The target was the Rap1a immunity protein domain-containing protein from Rhizobacter sp. Root404.

Target sequence: MHTNFDVESMIKNQIAAAIALLASNAVHAGFITGNELHDMYDKAPAHATAYVLGVFDTYATMRSCYVPSGVTGAQVSDVVRAFLKASPAVRHKPANELVRAISEEAWPCYGKKYEYPPYVPPK

Starting nanobody, numbered sequentially along the chain: QVQLQESGGGLVQPGGSLRLSCAASGSISRIISMGWYRQAPGKQRELVAAILLDDITSYADSVKGRFTISRDNAKNTVYLQMNSLKPEDTAVYYCTAKLRLDSPRYWGQGTQVTVSS

Structure prediction before any mutation:
């Protein structure tokens, strides 16, 4: 009798744990919607701003272009808040996707892919 | 459907000024953004200026301080005031618009701007 039964059980447990970890780490499309973010701006504005800037920083790192110099975090948050207020029809969408799409419209880079990271020094 | 009609292009000497206009017509509920792109021969189309909602403006570094974008929501019209024009500004200028954040971008047919002595 091989001791392979014990080894196979341990391997199956490790594979099952790995599969369970992968399943438990499934990528979420987003935890909150534009409706929740819009409401958060009224009830917990510092949390709304922190969420938006976290998404924006991640997105800026992954994108091929940057915003112009001098754009502040407060300005980014204000732009997102203003858009959500003006556009109730899109609020059901994931908030992270809204932050990305709003930022692309506010500071577009159509037709150009920057090599990461692009830097344009101020004059 | 939305149609964009540019006007105001032409020939101008260096240092001169032009004002481009772009009127949107058709089945229009609301336009969340309008803007101007340009394409010189042999080059990629590039952003010139954009306006989101009523007053959130963005400019290419090459035109900051010389060009001003504005819009008249009552007329669904966007303007580009171009001052201190340089030969490098010679291009076809395209108007764009989006009705919603996730909608396709509409494009005008373009208007030629030529800056030459």
């Amino acid at each position: 009798m091989h001791t392979n039964f014990d080894v196979e059980s341990m391997i199956k447990n490790q594979i099952a744990a790995a599969i369970a970890l992968l399943a438990s780490n499934a990528v979420h499309a987003g935890f909150i919607t534009g409706n929740e973010l819009h409401d958060m701006y009224d009830k917990a504005p510092a949390h709304a701003t922190a969420y938006v800037l976290g998404v924006f920083d991640t997105y800026a790192t992954m994108r091929s272009c940057y915003v112009p110099s001098g754009v502040t975090g407060a300005q980014v948050s204000d732009v997102v808040r203003a858009f959500l207020k003006a556009s109730p029809a899109v609020r059901h969408k994931p908030a992270n996707e809204l932050v990305r799409a709003i930022s692309e419209e506010a500071w577009p880079c159509y037709g150009k892919k920057y090599e990461y990271p692009p830097y344009v020094p101020p004059k | 459907q939305v149609q964009l009609q540019e006007s105001g292009g032409g020939l101008v000497q260096p240092g001169g000024s032009l004002r481009l206009s772009c009127a949107a017509s058709g089945s229009i509920s609301r336009i969340i953004s309008m803007g101007w792109y340009r394409q010189a021969p042999g080059k990629q189309r590039e952003l010139v200026a954009a306006i989101l909602l009523d007053d959130i403006t963005s400019y290419a570094d090459s035109v900051k301080g010389r060009f001003t974008i504005s819009r008249d929501n009552a007329k669904n019209t966007v303007y580009l005031q171009m001052n201190s024009l340089k030969p490098e500004d010679t291009a076809v200028y395209y108007c764009t618009a989006k009705l919603r954040l996730d909608s396709p971008r509409y494009w005008g047919q373009g208007t030629q701007v030529t800056v030459s002595s």

Nothing here was measured: the structures and the effects on binding were all computed predictions.

## Leu52 and Leu101

Binding was modelled for glycine in place of the binder's Leu52 together with isoleucine in place of Leu101, which hurt it severely. Leu52, in CDR2, had rested against target Phe83, Glu105 and Ala106, and Leu101, in CDR3, against target Phe83, Ala101, Ile102 and Glu105. The variant could not be placed reliably. Stripping one hydrophobic side chain and reshaping another may have undermined the packing around Phe83, but their effects could not be separated. The starting design remained the incumbent, the best so far.

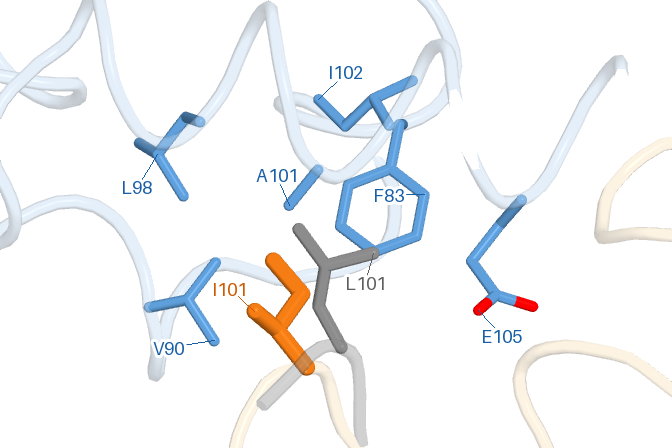
Isoleucine in place of Leu101, overlaid on the earlier pose near target Phe83 and Ile102, with the old side chain gray, the new one orange and target residues blue. Here and below, any dashes link polar atoms that lie close in one sampled model; some don't hold up in repeat predictions, and the text doesn't count them.

## Ile32 and Leu53

What leucine in place of Ile32 and asparagine in place of Leu53 produced was much weaker predicted binding. Both original binder residues, in CDR1 and CDR2 respectively, had touched target Phe83, and Leu53 also met target Ala86. No dependable complex emerged. A polar amide plausibly suited this nonpolar patch poorly, though the pair did not isolate it.

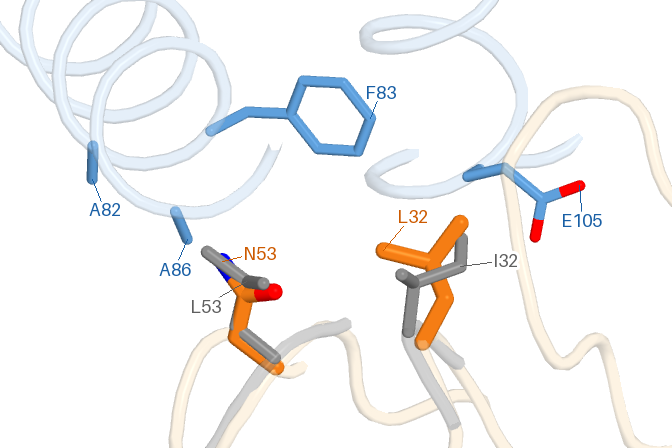
Leucine in place of Ile32 and asparagine in place of Leu53, near target Phe83 and Ala86.

## Leu53

When introduced into the binder, phenylalanine in place of Leu53 greatly impaired predicted binding. Leucine's fit against target Phe83 and Ala86 gave way to an uncertain binding mode. Hydrophobicity alone seemed insufficient here, perhaps because the ring was too bulky.

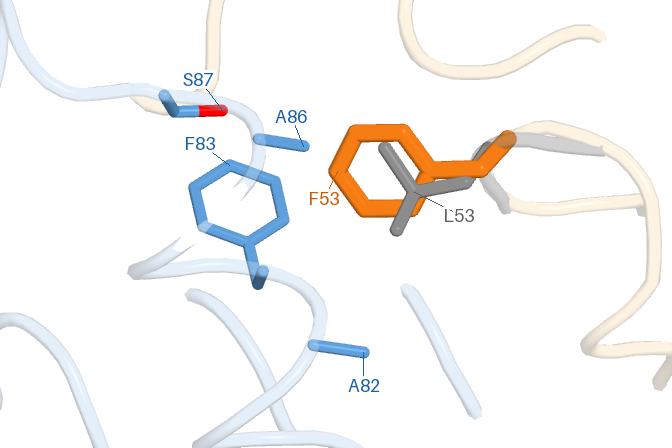
Phenylalanine in place of Leu53, overlaid on the earlier pose near target Phe83 and Ala86.

## Ser58

Binding was computed for asparagine in place of the binder's Ser58, which neither helped nor hurt appreciably. This CDR2 serine had only grazed target Ala106, Trp107 and Pro108, whereas asparagine hydrogen-bonded to the Ala106 backbone. A new hydrogen bond may merely replace one to water. The substitution was not kept.

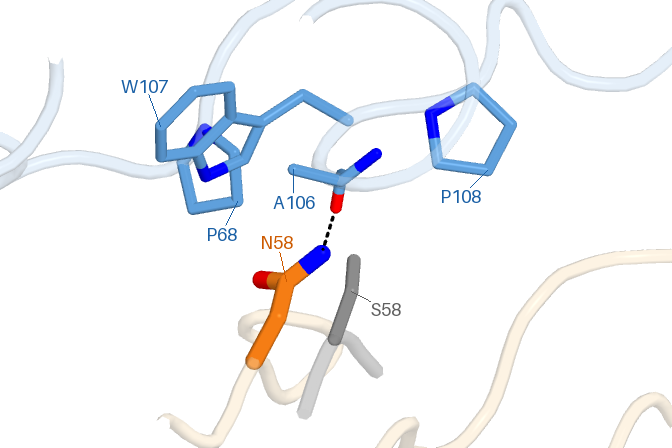
Asparagine in place of Ser58, near target Ala106, Trp107 and Pro108.

## Asp54 and Ile56

What glutamate in place of Asp54 and lysine in place of Ile56 produced, both in the binder's CDR2, was tighter predicted binding. Asp54 had lacked a lasting contact, but the longer glutamate reached target Ala82. Lysine kept isoleucine's contact with target Val79 and added Asp78, where a positive charge may have been welcome.

Elsewhere, binder Leu47 gained a backbone hydrogen bond to target Tyr110, and binder Lys64 bonded to the backbone of target Ser69, while binder Asp102 lost its salt bridge to target Lys93. Neither substitution could be credited alone, and both entered the new incumbent.

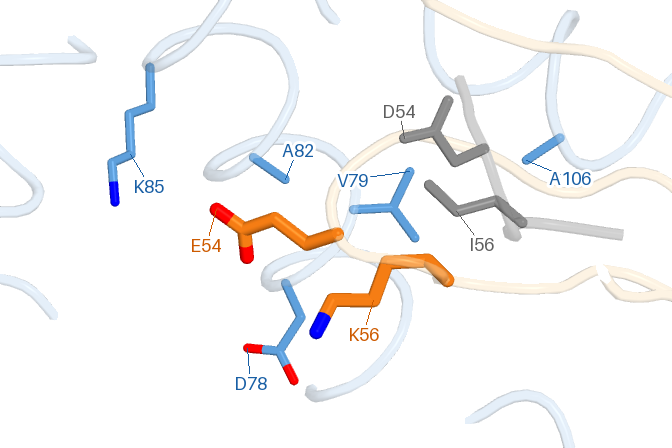
Glutamate in place of Asp54 and lysine in place of Ile56, near target Asp78, Val79 and Ala82.

## Glu54 and Pro104

When introduced into the incumbent, isoleucine in place of both Glu54 and Pro104 sharply impaired predicted binding. Glu54 had lain against target Ala82, while Pro104, in CDR3, had no persistent target contact. The variant had no trustworthy pose, leaving the cause unresolved.

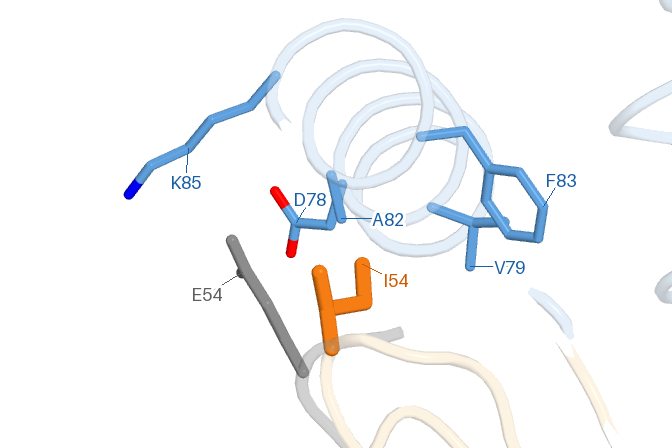
Isoleucine in place of Glu54, overlaid on the earlier pose near target Ala82 and Lys85.

## Pro104

Binding was modelled for methionine in place of the binder's Pro104 alone, which hurt it badly. The complex became uncertain, although proline had no stable contact to lose. Its ring restricts the backbone, so it may have held CDR3 in a useful shape.

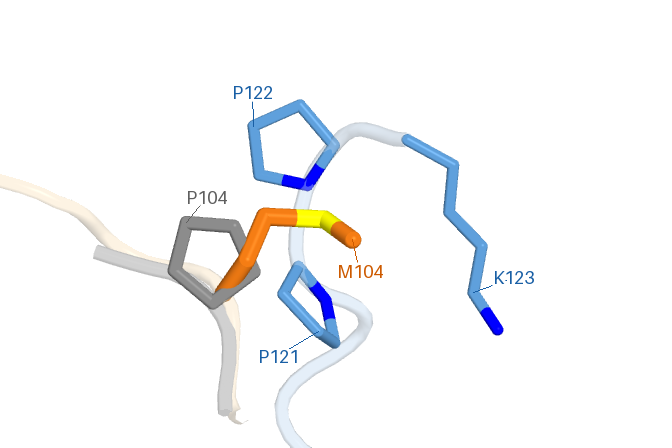
Methionine in place of Pro104, overlaid on the earlier pose near target Pro121, Pro122 and Lys123.

## Arg30

What phenylalanine in place of the binder's Arg30 produced was essentially unaltered predicted binding. The CDR1 arginine had not consistently engaged the target, and the ring now lay against target Ala86. That contact was perhaps too peripheral to matter, and the incumbent stood.

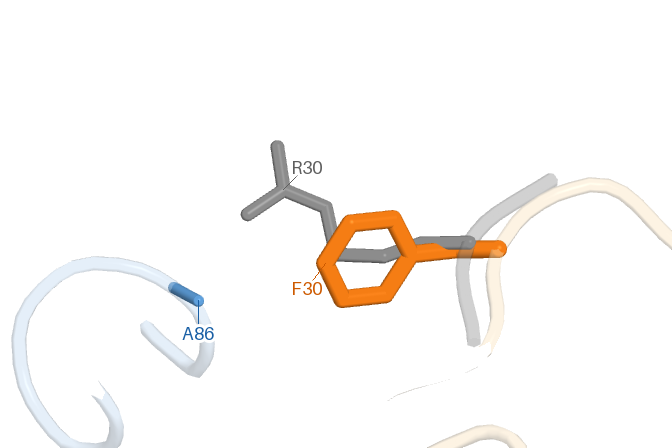
Phenylalanine in place of Arg30, near target Ala86.

## Pro104 again

When introduced into the binder, tryptophan in place of Pro104 greatly impaired predicted binding. Again no credible pose was found, and lost contacts offered no explanation. Every replacement here was larger than proline and freed the backbone, so either crowding or loop flexibility could have been responsible.

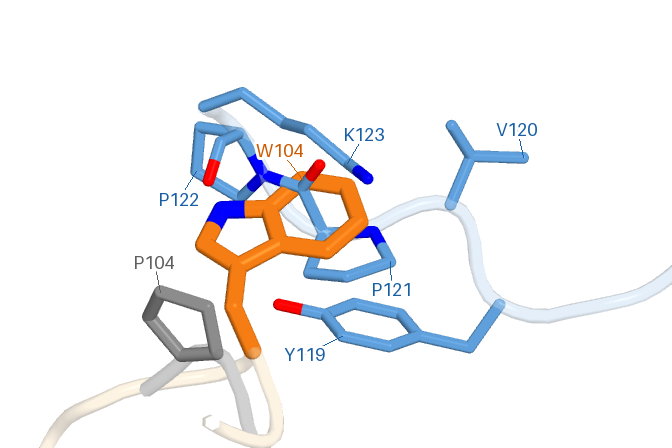
Tryptophan in place of Pro104, overlaid on the earlier pose near target Tyr119 through Lys123.

## Leu52

Binding was computed for phenylalanine in place of the binder's Leu52, which hurt it. The ring retained leucine's contacts with target Phe83 and Ala106 and added Glu105, but neighboring binder Leu53 lost touch with Phe83. The extra bulk apparently gained one contact at its neighbor's expense.

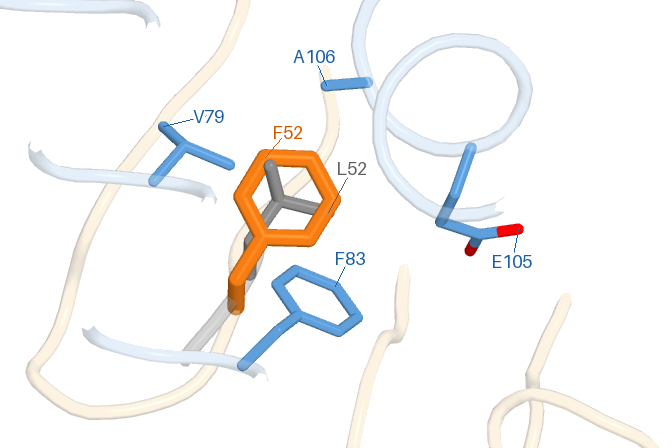
Phenylalanine in place of Leu52, near target Phe83, Glu105 and Ala106.

## Ile32

What leucine in place of the binder's Ile32 produced, on its own, was tighter predicted binding. Both isomers leaned on target Phe83, so the local contacts did not explain the gain, though leucine's branching may have fitted better. Farther off, binder Gln44 met target Tyr110, and binder Asp102 settled against target Lys93.

This variant became the incumbent. It also cast suspicion on Asn53 in the earlier pairing, although the background had since changed.

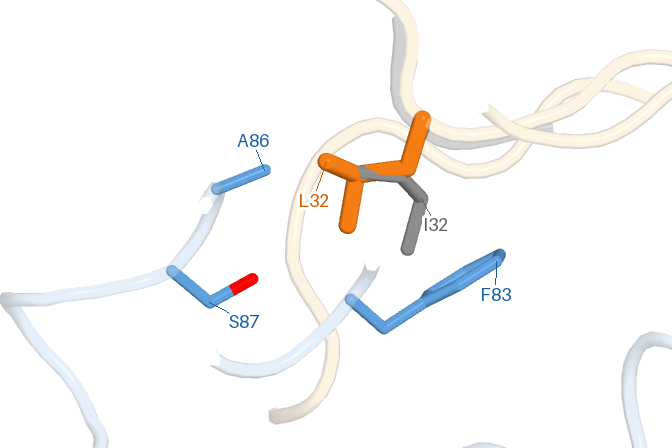
Leucine in place of Ile32, near target Phe83, Ala86 and Ser87.

## Leu53 again

When introduced into the incumbent, proline in place of Leu53 greatly improved predicted binding. Proline touched the same target residues as leucine had in the incumbent: Ala82, Phe83 and Ala86. Around it, binder Leu32 reached target Ala86, Lys56 reached target Ala82, and Asp102 regained its salt bridge to target Lys93. Binder Arg30, Gln44 and Asp61 gave up contacts with target Ala86, Tyr110 and Tyr66, respectively.

Compact and nonpolar, unlike phenylalanine or asparagine, proline may have stiffened CDR2 and seated it more snugly on the helix. It was carried forward.

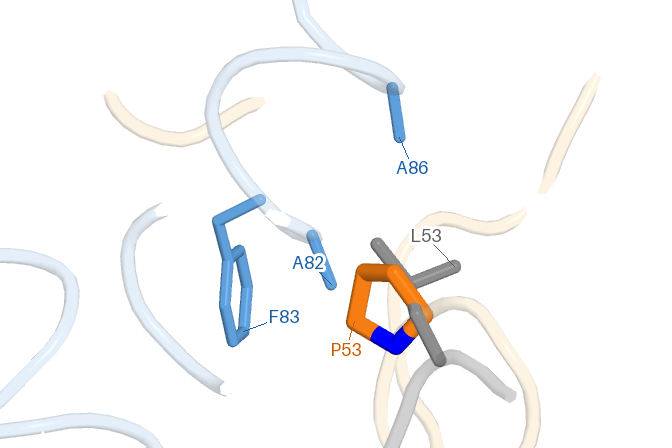
Proline in place of Leu53, near target Ala82, Phe83 and Ala86.

## Ser58 and Asp102

Binding was modelled for glycine in place of the binder's Ser58 with asparagine in place of Asp102, which hurt it severely. In the incumbent, Ser58 hydrogen-bonded to target Trp107 and the Ala106 backbone, and glycine did neither. Asparagine kept aspartate's contact with target Val90 but, being uncharged, lost the Lys93 salt bridge. Binder Leu32 also left target Ala86. New hydrogen bonds from binder Gln44 and Asp61 did not compensate, and either substitution could have driven the decline.

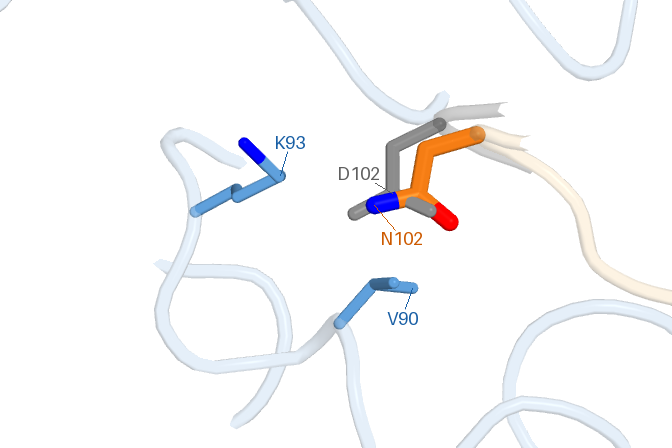
Asparagine in place of Asp102, near target Val90 and Lys93.

## Leu101

What alanine in place of the binder's Leu101 produced was far weaker predicted binding. Leucine had nestled among target Phe83, Val90, Ala101 and Ile102, whereas alanine made only a backbone hydrogen bond to target Ser87. Binder Ser58 also lost its bond to target Trp107. A methyl group probably left the hydrophobic pocket underfilled, and gains elsewhere, including a salt bridge from binder Lys98 to target Glu105, fell short.

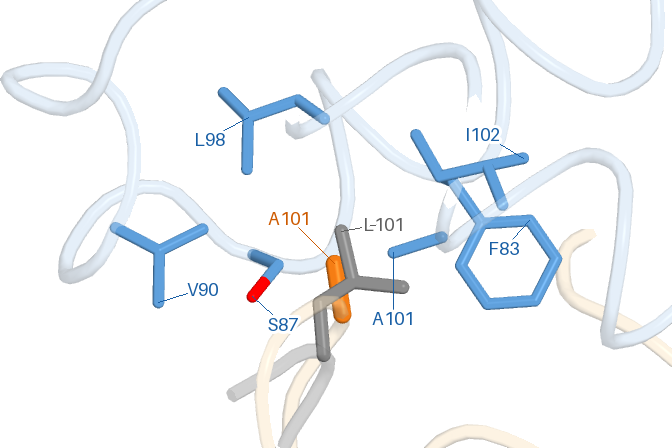
Alanine in place of Leu101, near target Phe83, Ser87, Val90 and Ile102.

## Ser33

When introduced into the binder, arginine in place of Ser33 impaired predicted binding. This CDR1 serine had hydrogen-bonded to target Glu105. Arginine bonded to that residue's backbone and formed a salt bridge with it, as did binder Lys98, while binder Asp102 lost its packing against target Lys93. With binder Arg105 already paired with the glutamate, more positive charge may have crowded the site.

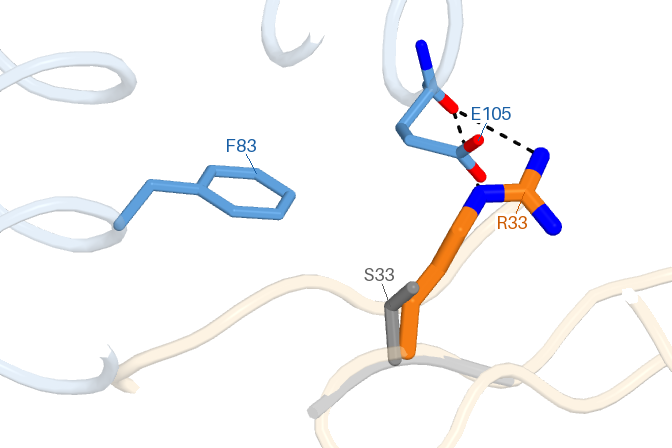
Arginine in place of Ser33, near target Phe83 and Glu105.

## Leu101 again

Binding was computed for valine in place of the binder's Leu101, which left it about the same. Valine kept target Val90 and Ile102 and picked up Leu98, while giving up Phe83 and Ala101. Binder Ser58 and Asp102 lost contacts with target Trp107 and Val90, respectively. Unlike alanine, valine seemed large enough to occupy the pocket, but the incumbent kept leucine.

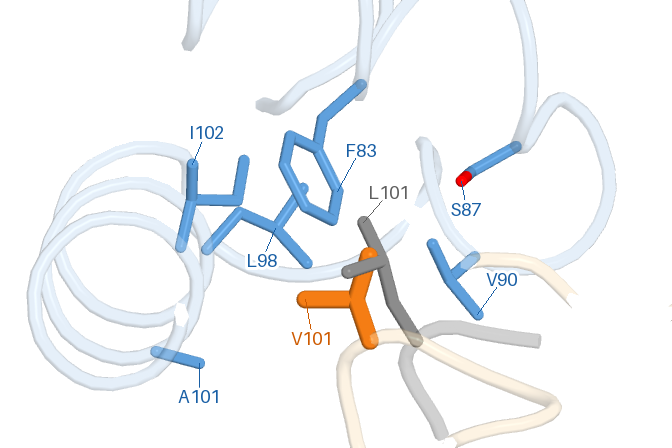
Valine in place of Leu101, near target Val90, Leu98 and Ile102.

## Leu32 and Ala50

What phenylalanine in place of the binder's Leu32 and arginine in place of Ala50 produced was much weaker predicted binding. The ring stayed on target Phe83 but traded Ala86 for Ile102. Ala50, in CDR2, had scarcely reached target Glu105, whereas arginine formed a salt bridge and bonded to its backbone. Binder Lys98 and Leu101 also gained contacts with that glutamate.

However, binder Leu52 lost target Phe83, and framework Tyr37 and Glu46 lost target Pro108 and Tyr110. The two larger side chains may together have shifted the nanobody.

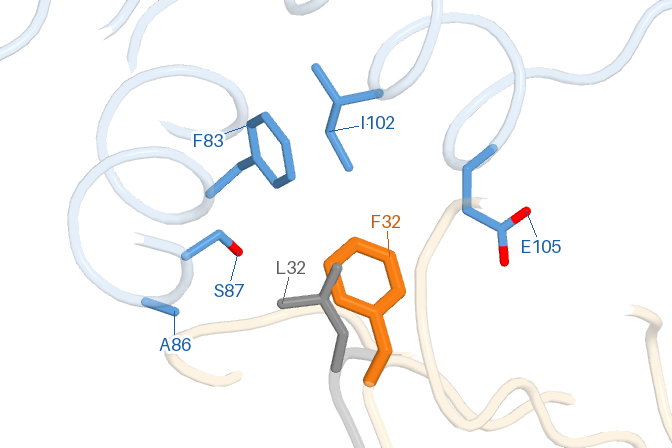
Phenylalanine in place of Leu32, near target Phe83, Ala86 and Ile102.

## Ser29 and Arg100

When introduced into the binder, glycine in place of Ser29 and serine in place of Arg100 had little effect on predicted binding. Position 29 stayed clear of the target, and serine gave up arginine's faint contact with target Ala89 and Val90. Binder Leu32 left target Ala86, Lys98 left target Glu105, and Asp102 lost its salt bridge, suggesting these contacts were individually modest. Neither substitution was retained.

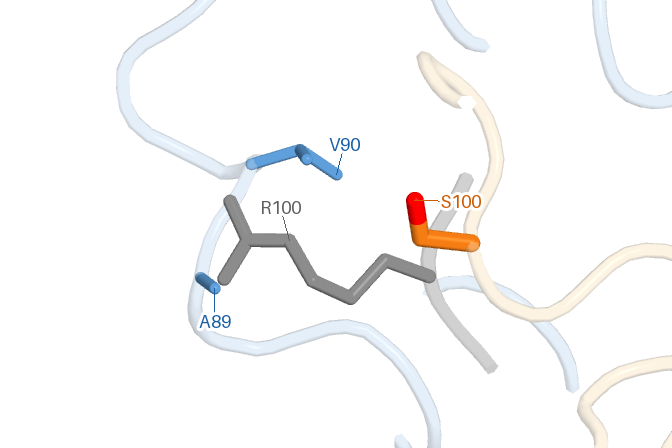
Serine in place of Arg100, near target Ala89 and Val90.

## Leu32 and Asp102

Binding was modelled for tyrosine in place of the binder's Leu32 with serine in place of Asp102, which hurt it severely. Leucine had covered target Phe83 and Ala86, and aspartate had engaged target Val90 and Lys93. The variant could not be positioned with confidence. Aromatic bulk, lost charge or both may have been responsible.

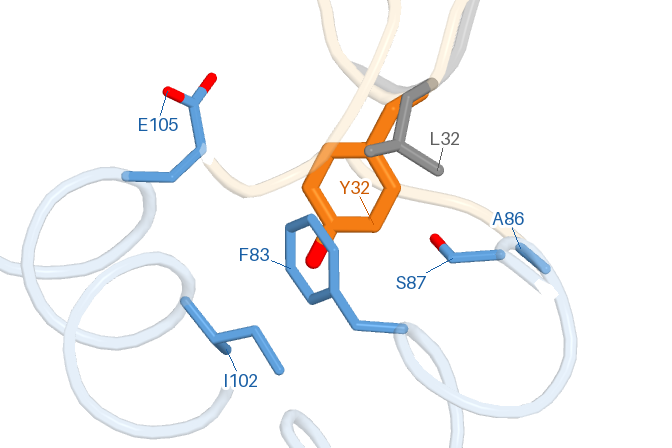
Tyrosine in place of Leu32, overlaid on the earlier pose near target Phe83 and Ala86.

## The resulting design

The best design carried leucine in place of Ile32, proline in place of Leu53, glutamate in place of Asp54 and lysine in place of Ile56. It had a confidently modelled interface and was predicted to bind far better than the start.

Final sequence: QVQLQESGGGLVQPGGSLRLSCAASGSISRILSMGWYRQAPGKQRELVAAILPEDKTSYADSVKGRFTISRDNAKNTVYLQMNSLKPEDTAVYYCTAKLRLDSPRYWGQGTQVTVSS

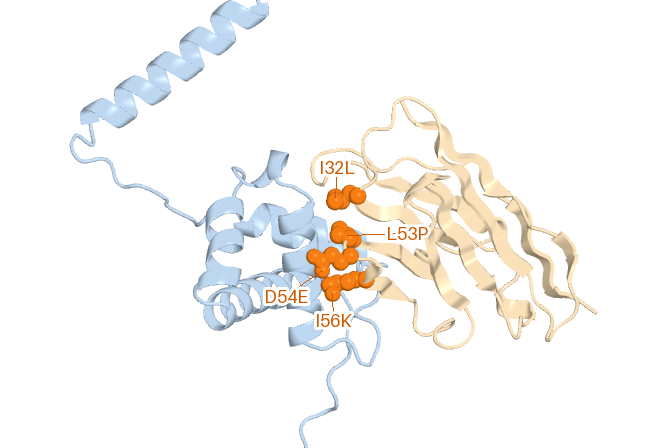
The whole final complex, with the target pale blue, the binder pale orange and side chains that differ from the start as orange spheres.

The predictions favored compact nonpolar side chains around target Phe83: binder Leu32, Leu52 and Pro53, with leucine or valine at binder position 101 in the adjoining pocket. They also favored Glu54 and Lys56, as a pair, beside target Asp78, Val79 and Ala82. Binder Ser33 and Arg105 served target Glu105, Ser58 bonded to target Ala106 and Trp107, and Asp102 paired with target Lys93, though that salt bridge was not always needed. Framework Tyr37, Glu46, Leu47 and Asp61 extended the interface to target Pro108, Tyr110, Pro68 and Ser69.

The predictions disfavored aromatic rings at binder positions 52 and 53, and possibly 32, as well as alanine at 101, additional arginines against target Glu105, and large replacements for binder Pro104. Above all, they favored a close, uncrowded fit around target Phe83.